User: The target is a bacterial Fe-S cluster protector protein: MAEVTCARCEKVGPALDHLPMAGARGTLVRSRICVPCWELWVEESKLLINHHGIEVADPQQRKRLYPIMAEFLKLPEL
The starting antibody Fv, numbered sequentially along each chain, is: VH: EVQLQQSGAELVKPGASVKLSCTASGFTSTYSEFHWVKQRPEQGLEWIGRISLSSRITKYDPKFQGKATITADTSSNSAYLQLSSLTSEDTAVYYCSRNEGLLYGGYWGQGTLVTVSA VL: DIQMTQSPSSLSASLGGKVTITCKASQDISVGLAWYQHKPGKGPRLLIHYTFFPAPGIPSRFSGSGSGRDYSFSISNLEPEDIATYYCLQSRSLVTFGGGTKLEIK

Predicted starting complex, target first:
Amino acid sequence: MAEVTCARCEKVGPALDHLPMAGARGTLVRSRICVPCWELWVEESKLLINHHGIEVADPQQRKRLYPIMAEFLKLPEL
Amino acid sequence: EVQLQQSGAELVKPGASVKLSCTASGFTSTYSEFHWVKQRPEQGLEWIGRISLSSRITKYDPKFQGKATITADTSSNSAYLQLSSLTSEDTAVYYCSRNEGLLYGGYWGQGTLVTVSA
Amino acid sequence: DIQMTQSPSSLSASLGGKVTITCKASQDISVGLAWYQHKPGKGPRLLIHYTFFPAPGIPSRFSGSGSGRDYSFSISNLEPEDIATYYCLQSRSLVTFGGGTKLEIK
């Protein structure tokens, strides 16, 4: 099982075993974020999306989530 | 509902130290951070620093390096701010805040007044 | 670190009116921008987070916009309870508050 020193929680933990999303952003997340912190982003983003009515099928609205993800996960922006 | 309760007002002499506390209730997250913020009379808000509850790593604004020490006790769900070598410039209201996630970020305590009197 | 220049430092407006406050960051902060209301004797209250999104329980008359380095915050349909000092806050790199805007309603 691969491990990562997680950028968010700052602990060594299990790395993702797949790209969680396409492209450089997915590669960045897999290399820097542990499974528990990725799962936390998934849950927290659902709450944010639902409360604010973000239409994730709309690419322009979906792109607004990327900077929020970077801030939450303590990753650089791409 | 999340609440942050801060310790009571302090009247202290120059050169002394003081330790302020902030206790959170209703929290279950291990990914939270405590932040401390200063406001001098008739001035704006200044960030002092923060502590990560999961890693215990602290970060400070450079202005507060050597002045402030932030600690936490996860068992009592509390954070502490120690201020050393107090001067009149340290007279202020001190706020704690805690970030619990994306939607419910930024909970704040009521503030603690520290008065440094010569 | 990142400096936040907030303007104006004070303003006065009429009940039912609209005001706009701006913050300029010394560098790109993406969406790491929040707006807080602060009344004497109370802790600050989060109004807007991630540039655009009202926090839970915040009325829609509070709004935010911006990108990059330039951000705006507006209050429409001003009410007496809106008398307060307002701050922007960036959290992209450490944390920095703007200088604050004291709002008076005449």

Reply: Every structure and outcome here is a computed prediction, and none comes from a binding measurement.

User: Explain whether light p.Val31Ile + p.Tyr50Lys gains or loses affinity compared with the starting design.

Reply: It is predicted to lose affinity, and the starting design stays as the parent sequence. Light Val31 in CDR-L1 rests against target Pro67 and Ile68, and light Tyr50 in CDR-L2 against Ile68 and Glu71. The variant cannot be placed reliably. Replacing an aromatic ring with a charge beside Ile68 may hurt, but the swaps are not separated.

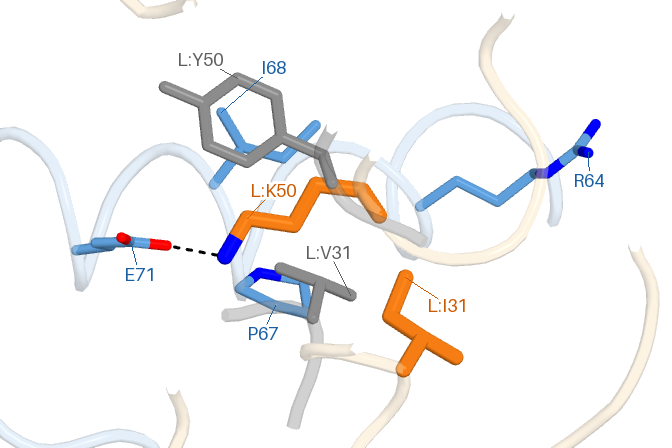
Light p.Val31Ile + p.Tyr50Lys near target Pro67, Ile68 and Glu71, with old side chains gray, new ones orange and target residues blue. Each close-up shows one of several predicted models, with close polar atoms joined by dashes; a bond that most other predictions lack is treated as absent in the text.

User: If we make heavy p.Ser52Asn, do we lose affinity?

Reply: No, the prediction is a gain, and this becomes the parent sequence. Heavy Ser52 in CDR-H2 only grazes target Glu10. Asparagine packs against it and hydrogen-bonds to the target's Cys9 backbone, a bond that heavy Ser54 gives up. The longer side chain's reach seems to outweigh small contact losses elsewhere.

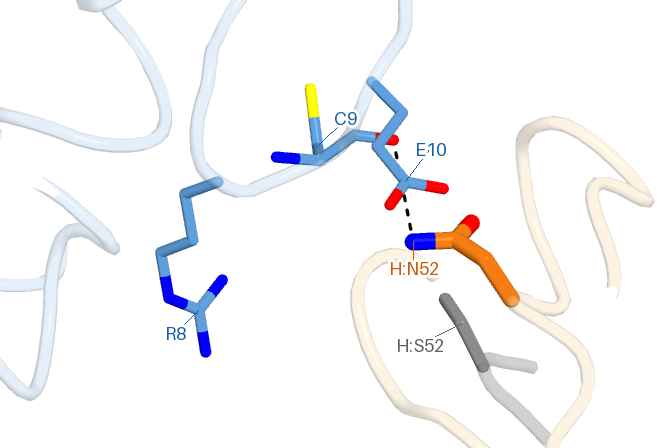
Heavy p.Ser52Asn beside target Arg8, Cys9 and Glu10.

User: Does heavy p.Tyr31Arg + p.Ser55Trp sacrifice binding strength?

Reply: Yes, a great deal of predicted strength is sacrificed. In the parent sequence, heavy Tyr31 in CDR-H1 covers target Cys9 and Pro36, while heavy Ser55 in CDR-H2 hydrogen-bonds to target Glu10. No dependable pose emerges for the variant. Losing the ring or crowding the serine's site could each be responsible.

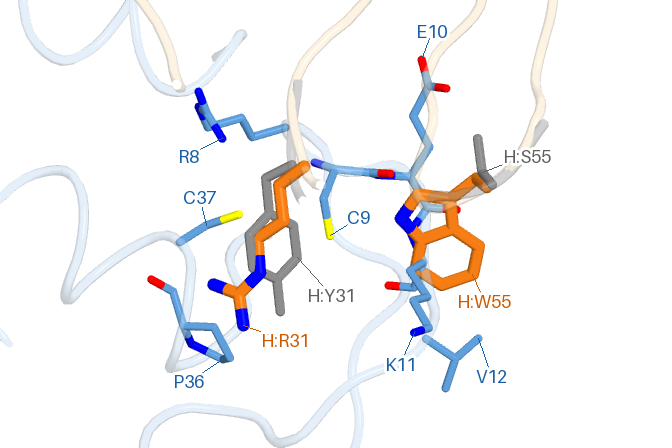
Heavy p.Tyr31Arg + p.Ser55Trp, laid onto the earlier pose, near target Cys9, Glu10 and Pro36.

User: Does heavy p.Phe34Glu + p.Asn52Lys + p.Ser54Ala strengthen or weaken the complex?

Reply: It strengthens the modelled complex greatly, and all three swaps carry forward. Heavy Lys52 hydrogen-bonds to the backbone of target Arg8 instead of Cys9 and lies along Cys9 and Glu10, whose negative charge suits lysine. Heavy Ala54 and Ser55 now touch target Lys11, and Ser55 shifts its hydrogen bond from Glu10 to the Cys9 backbone. The salt bridge from heavy Glu33 to target Lys74 goes, and heavy 34 in CDR-H1 has no steady contact either way. A closer CDR-H2 fit is plausible, though no single swap can take the credit.

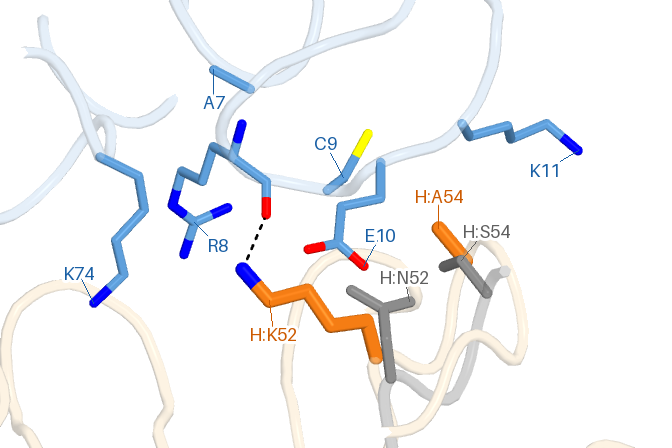
Heavy p.Asn52Lys + p.Ser54Ala beside target Arg8, Cys9, Glu10 and Lys11.

User: Does the variant with heavy p.Gly101Asp + light p.Phe53Tyr hold on to the target more tightly?

Reply: Seemingly not; its predicted grip loosens sharply, and its placement is uncertain. Heavy Gly101 in CDR-H3 just brushes target Arg8, Glu44 and Phe72. Light Phe53 in CDR-L2 sits against target Leu48, His52 and Ile68. Aspartate could crowd the site or repel Glu44, but this round alone cannot assign the loss.

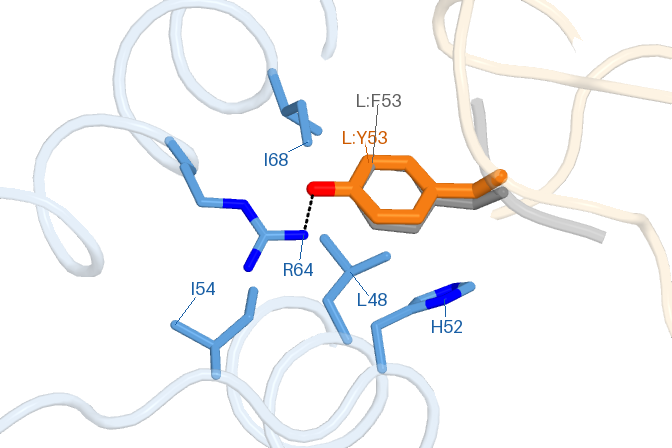
Light p.Phe53Tyr among target Leu48, His52 and Ile68.

User: Good or bad for binding: heavy p.Tyr31Ser + p.Lys52Ser?

Reply: Very bad, by prediction. Heavy Tyr31 packs against target Cys9 and Pro36 and bonds to Arg8 through its backbone, whereas serine keeps no steady contact. Heavy Ser52 loses lysine's bond to the Arg8 backbone and scarcely reaches Cys9 or Glu10. Both serines look too short, and the return of the bridge from heavy Glu33 to target Lys74 does not compensate.

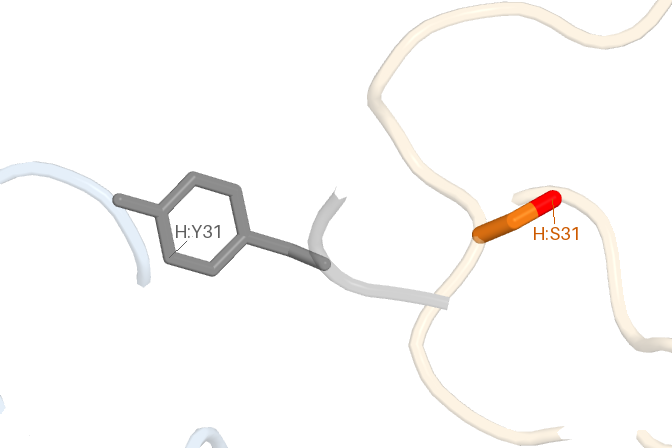
Heavy p.Tyr31Ser, with the old binder laid onto the new pose and no target residue close enough to draw.

User: Does heavy p.Asn99Thr + p.Gly105Leu gain or lose affinity against the parent sequence?

Reply: It gains predicted affinity and becomes the new parent sequence. Neither CDR-H3 position makes steady contact with the target, before or after, and the only addition is light Phe53 reaching target Ile54. The swaps might steady the loop, but the contacts do not really explain the gain.

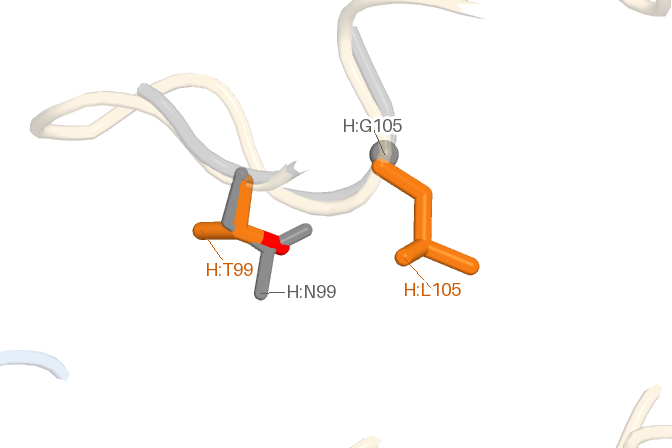
Heavy p.Asn99Thr + p.Gly105Leu, with no target residue close enough to draw.

User: Do we lose affinity with heavy p.Arg50Phe + light p.Ser30Pro?

Reply: Yes, predicted affinity falls steeply, and no trustworthy pose remains. Heavy Arg50 in CDR-H2 forms a salt bridge with target Glu10, and light Ser30 in CDR-L1 hydrogen-bonds to target Glu77. Neither replacement side chain can make such bonds, so two acidic groups probably lose partners at once.

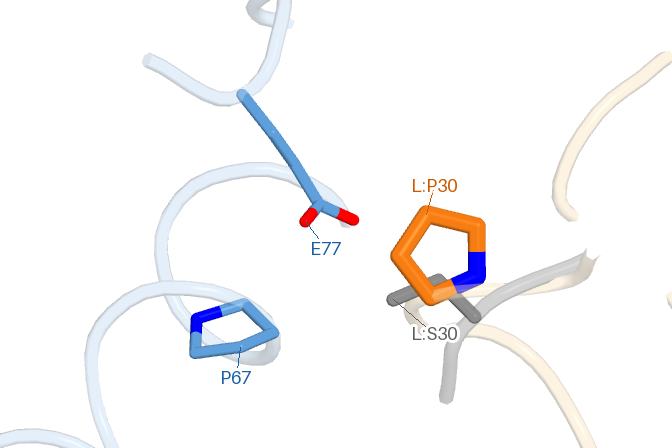
Light p.Ser30Pro, laid onto the earlier pose, near target Pro67 and Glu77.

User: Does light p.Pro54Val sacrifice binding strength?

Reply: No, computed strength is about preserved, and the parent sequence keeps proline. Light Pro54 in CDR-L2 only skims target His51 and His52. Valine allows a backbone hydrogen bond to His52, but at the interface's edge this apparently adds little.

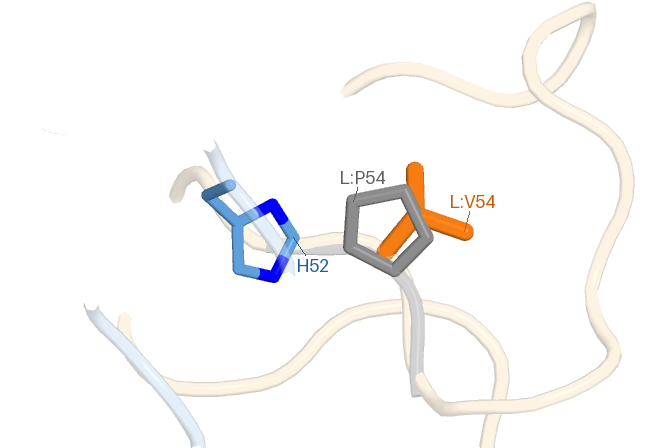
Light p.Pro54Val beside target His52.

User: Does heavy p.Leu102Ile + light p.Pro54Ser + light p.Ser91Asn strengthen or weaken the complex?

Reply: It weakens the predicted complex severely. Heavy Leu102 in CDR-H3 nestles among target Trp41, Glu44, Leu48 and Phe72. Isoleucine, which branches closer to the backbone, loses the Trp41 contact and the backbone hydrogen bond to Glu44. In CDR-L3, light Asn91 loses serine's hydrogen bond to target Glu71, while light Ser54 stays marginal. The first two changes look the likelier causes, though neither is isolated.

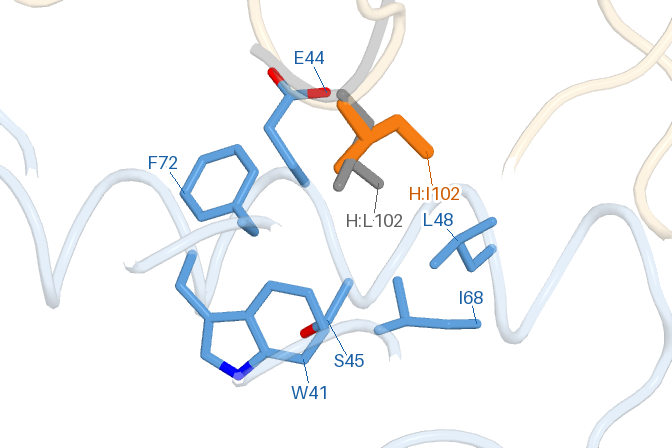
Heavy p.Leu102Ile among target Trp41, Glu44, Leu48 and Phe72.

User: Does heavy p.Tyr104Ile + light p.Val31Trp + light p.Tyr50Asp hold the target more tightly?

Reply: Seemingly not; the modelled grip is far looser, with no settled pose. Heavy Tyr104 in CDR-H3 has only a glancing contact with target Lys74, but light Val31 and Tyr50 cover target Pro67, Ile68 and Glu71. Tryptophan may be too bulky there, and aspartate would put a negative charge near Glu71.

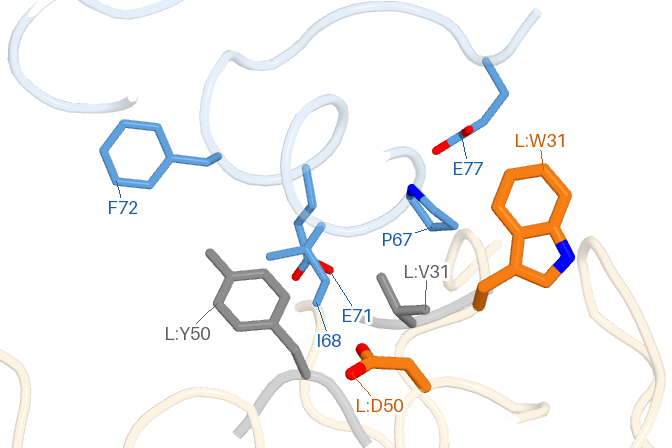
Light p.Val31Trp + p.Tyr50Asp near target Pro67, Ile68 and Glu71.

User: Good or bad for binding: heavy p.Ser55Arg?

Reply: Very bad, according to the prediction. Heavy Ser55 hydrogen-bonds to the target's Cys9 backbone and fits against Glu10 and Lys11, while arginine keeps only the Lys11 contact. Heavy Tyr31, Lys52 and Ala54 each lose a contact too, suggesting that the long side chain pushes its neighbours off the target.

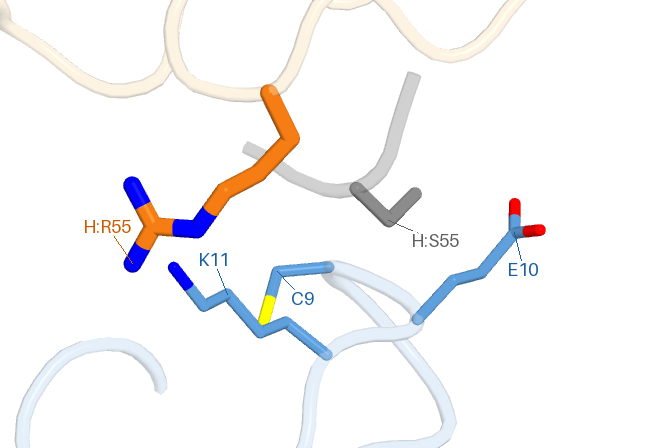
Heavy p.Ser55Arg beside target Cys9, Glu10 and Lys11.

User: Explain whether heavy p.Gly101Ile + light p.Phe53Trp + light p.Arg92Lys gains or loses affinity.

Reply: It loses a lot of predicted affinity. Heavy Ile101 packs against target Leu40, Glu44 and Phe72, but heavy Leu102 loses target Trp41. Light Trp53 trades target Leu48 for Arg64, and light Lys92 in CDR-L3 drops arginine's salt bridge to target Glu77. The added bulk may displace better contacts, although each swap's share is unknown.

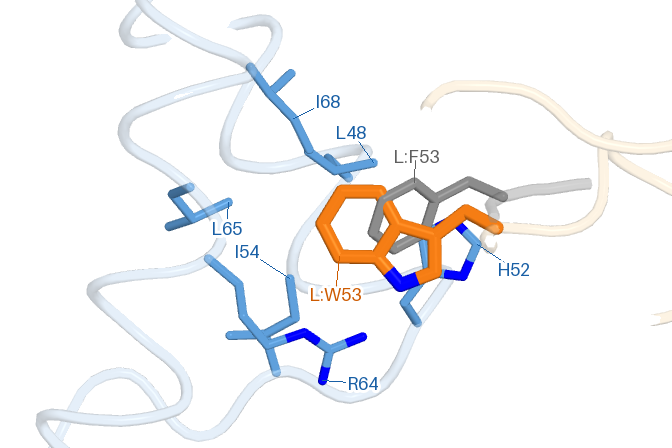
Light p.Phe53Trp among target Leu48, His52, Ile54, Arg64 and Ile68.

User: If we make heavy p.Ala54Gly + p.Ile57Leu, do we lose affinity?

Reply: Yes, affinity is expected to fall. Without alanine's methyl group, heavy 54 hardly reaches target Lys11, and heavy Ser55 loses that contact as well. Heavy Leu57, also in CDR-H2, meets target Glu10 as isoleucine does. That points to the glycine, without proving it.

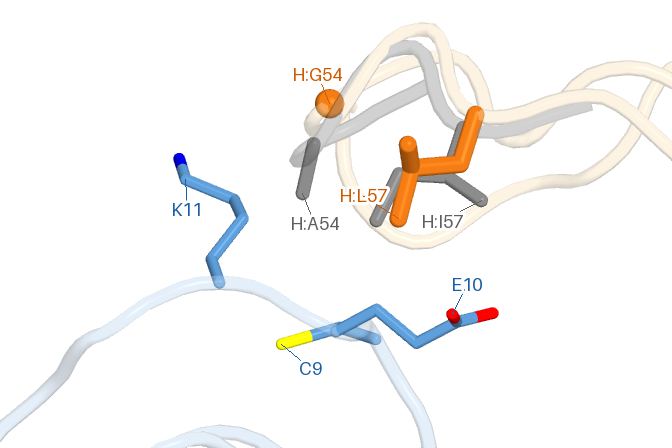
Heavy p.Ala54Gly + p.Ile57Leu beside target Glu10 and Lys11.

User: Does heavy p.Lys52Asn + p.Ala54Ser sacrifice binding strength?

Reply: Yes, predicted strength is sacrificed. Heavy Asn52 hydrogen-bonds to target Glu10 and the Arg8 and Cys9 backbone, but lacks the salt bridge that lysine makes to Glu10 in the current parent sequence. Heavy Ser54 still touches target Lys11, while heavy Ser55 lets go of Lys11 and the Cys9 backbone. Since heavy Glu34 stays, this reversal supports the Lys52 and Ala54 pair as part of the fourth round's gain.

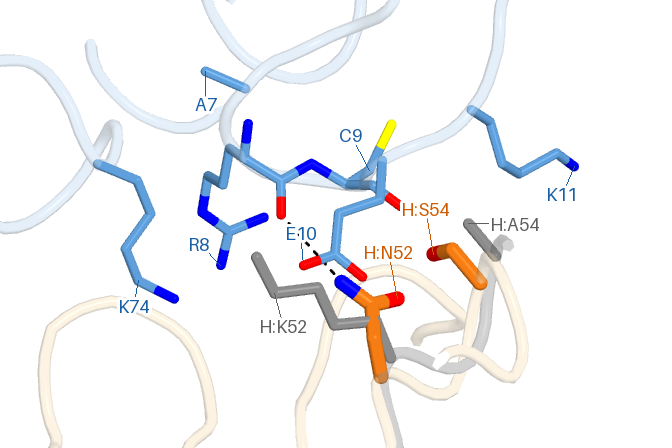
Heavy p.Lys52Asn + p.Ala54Ser beside target Arg8, Cys9, Glu10 and Lys11.

User: Does light p.Phe53Tyr alone strengthen or weaken the complex?

Reply: It does neither in the prediction, and phenylalanine stays. Both rings pack against target Leu48, His52, Ile54 and Ile68, so the hydroxyl seems merely tolerated. This makes heavy p.Gly101Asp the likelier cause of the fifth round's loss, although the parent sequence has changed since.

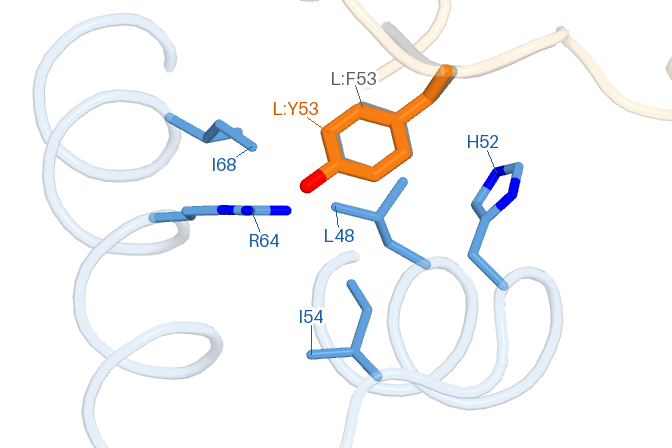
Light p.Phe53Tyr among target Leu48, His52, Ile54 and Ile68.

User: Does light p.Gly32Ala + p.Tyr50His + p.Phe53Tyr hold on more tightly?

Reply: Seemingly not; its computed grip loosens. Light Ala32 in CDR-L1 presses on target Glu71, which glycine only grazes. Light His50 keeps target Ile68 and hydrogen-bonds to Glu71, and light Tyr53 keeps its contacts. However, light Val31 loses target Pro67 and Ile68, and light Arg92 loses target Glu77. With Tyr53 neutral alone, the other two swaps probably unseat these neighbours.

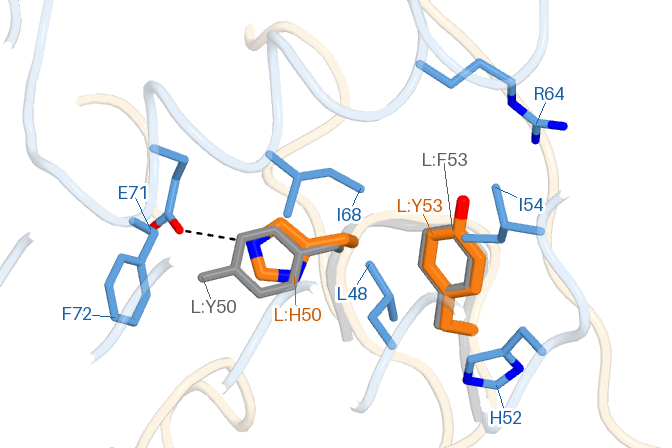
Light p.Tyr50His + p.Phe53Tyr near target Leu48, His52, Ile68 and Glu71.

User: Good or bad for binding: heavy p.Ser55His?

Reply: It is predicted to be very bad. Histidine touches target Cys9 and Lys11 but loses serine's bond to the Cys9 backbone and its contact with Glu10. As with arginine, heavy Tyr31 lets go of target Arg8 and heavy Ala54 of Lys11. The site appears too tight for a large side chain.

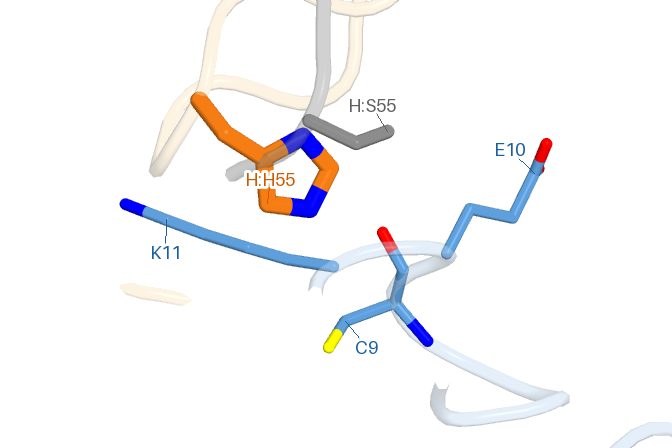
Heavy p.Ser55His beside target Cys9, Glu10 and Lys11.

User: Which design comes out best overall?

Reply: The parent sequence from the seventh round, which carries heavy p.Phe34Glu + p.Ser52Lys + p.Ser54Ala + p.Asn99Thr + p.Gly105Leu and an unchanged light chain. It is predicted to bind far better than the start, with a confidently modelled interface.

Its sequence is: VH: EVQLQQSGAELVKPGASVKLSCTASGFTSTYSEEHWVKQRPEQGLEWIGRIKLASRITKYDPKFQGKATITADTSSNSAYLQLSSLTSEDTAVYYCSRTEGLLYLGYWGQGTLVTVSA VL: DIQMTQSPSSLSASLGGKVTITCKASQDISVGLAWYQHKPGKGPRLLIHYTFFPAPGIPSRFSGSGSGRDYSFSISNLEPEDIATYYCLQSRSLVTFGGGTKLEIK

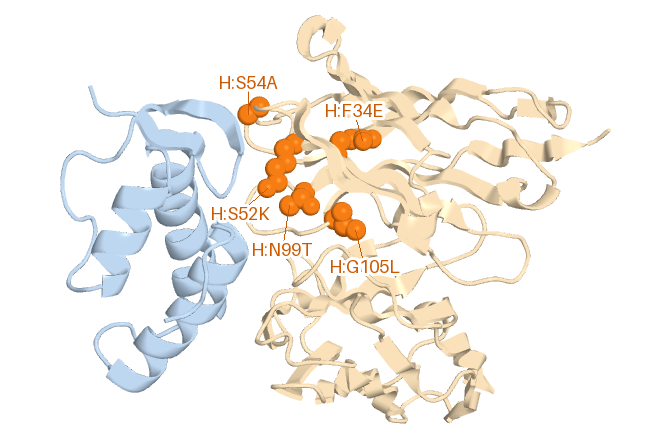
The whole final complex, with the target pale blue, the binder pale orange and the side chains that differ from the start as orange spheres.

User: What does this target want from a binder?

Reply: Along target Arg8 to Lys11, the predictions favor a close fit from the heavy chain. Arg50 and Lys52 supply positive charge for target Glu10, Ala54 and Ser55 stay small, and Tyr31 lays a ring over target Cys9 and Pro36.

On the target's helices, they favor hydrophobic side chains of matching shape: heavy Leu102 at Trp41, Leu48 and Phe72, light Val31 and Tyr50 around Ile68, and phenylalanine or tyrosine at light 53. Light Ser91 gives target Glu71 a polar partner, as light Ser30 and Arg92 do for Glu77. Heavy Thr99 and Leu105 help as a pair without steady target contact.

The clearest thing to avoid is bulk at heavy 55. Replacing heavy Gly101, or altering the light residues around target Ile68 and Glu71 beyond the tolerated Tyr53, also looks risky, though that evidence comes from combined swaps. Above all, the predictions favor keeping neighbouring contacts intact over adding a bond or contact that dislodges them.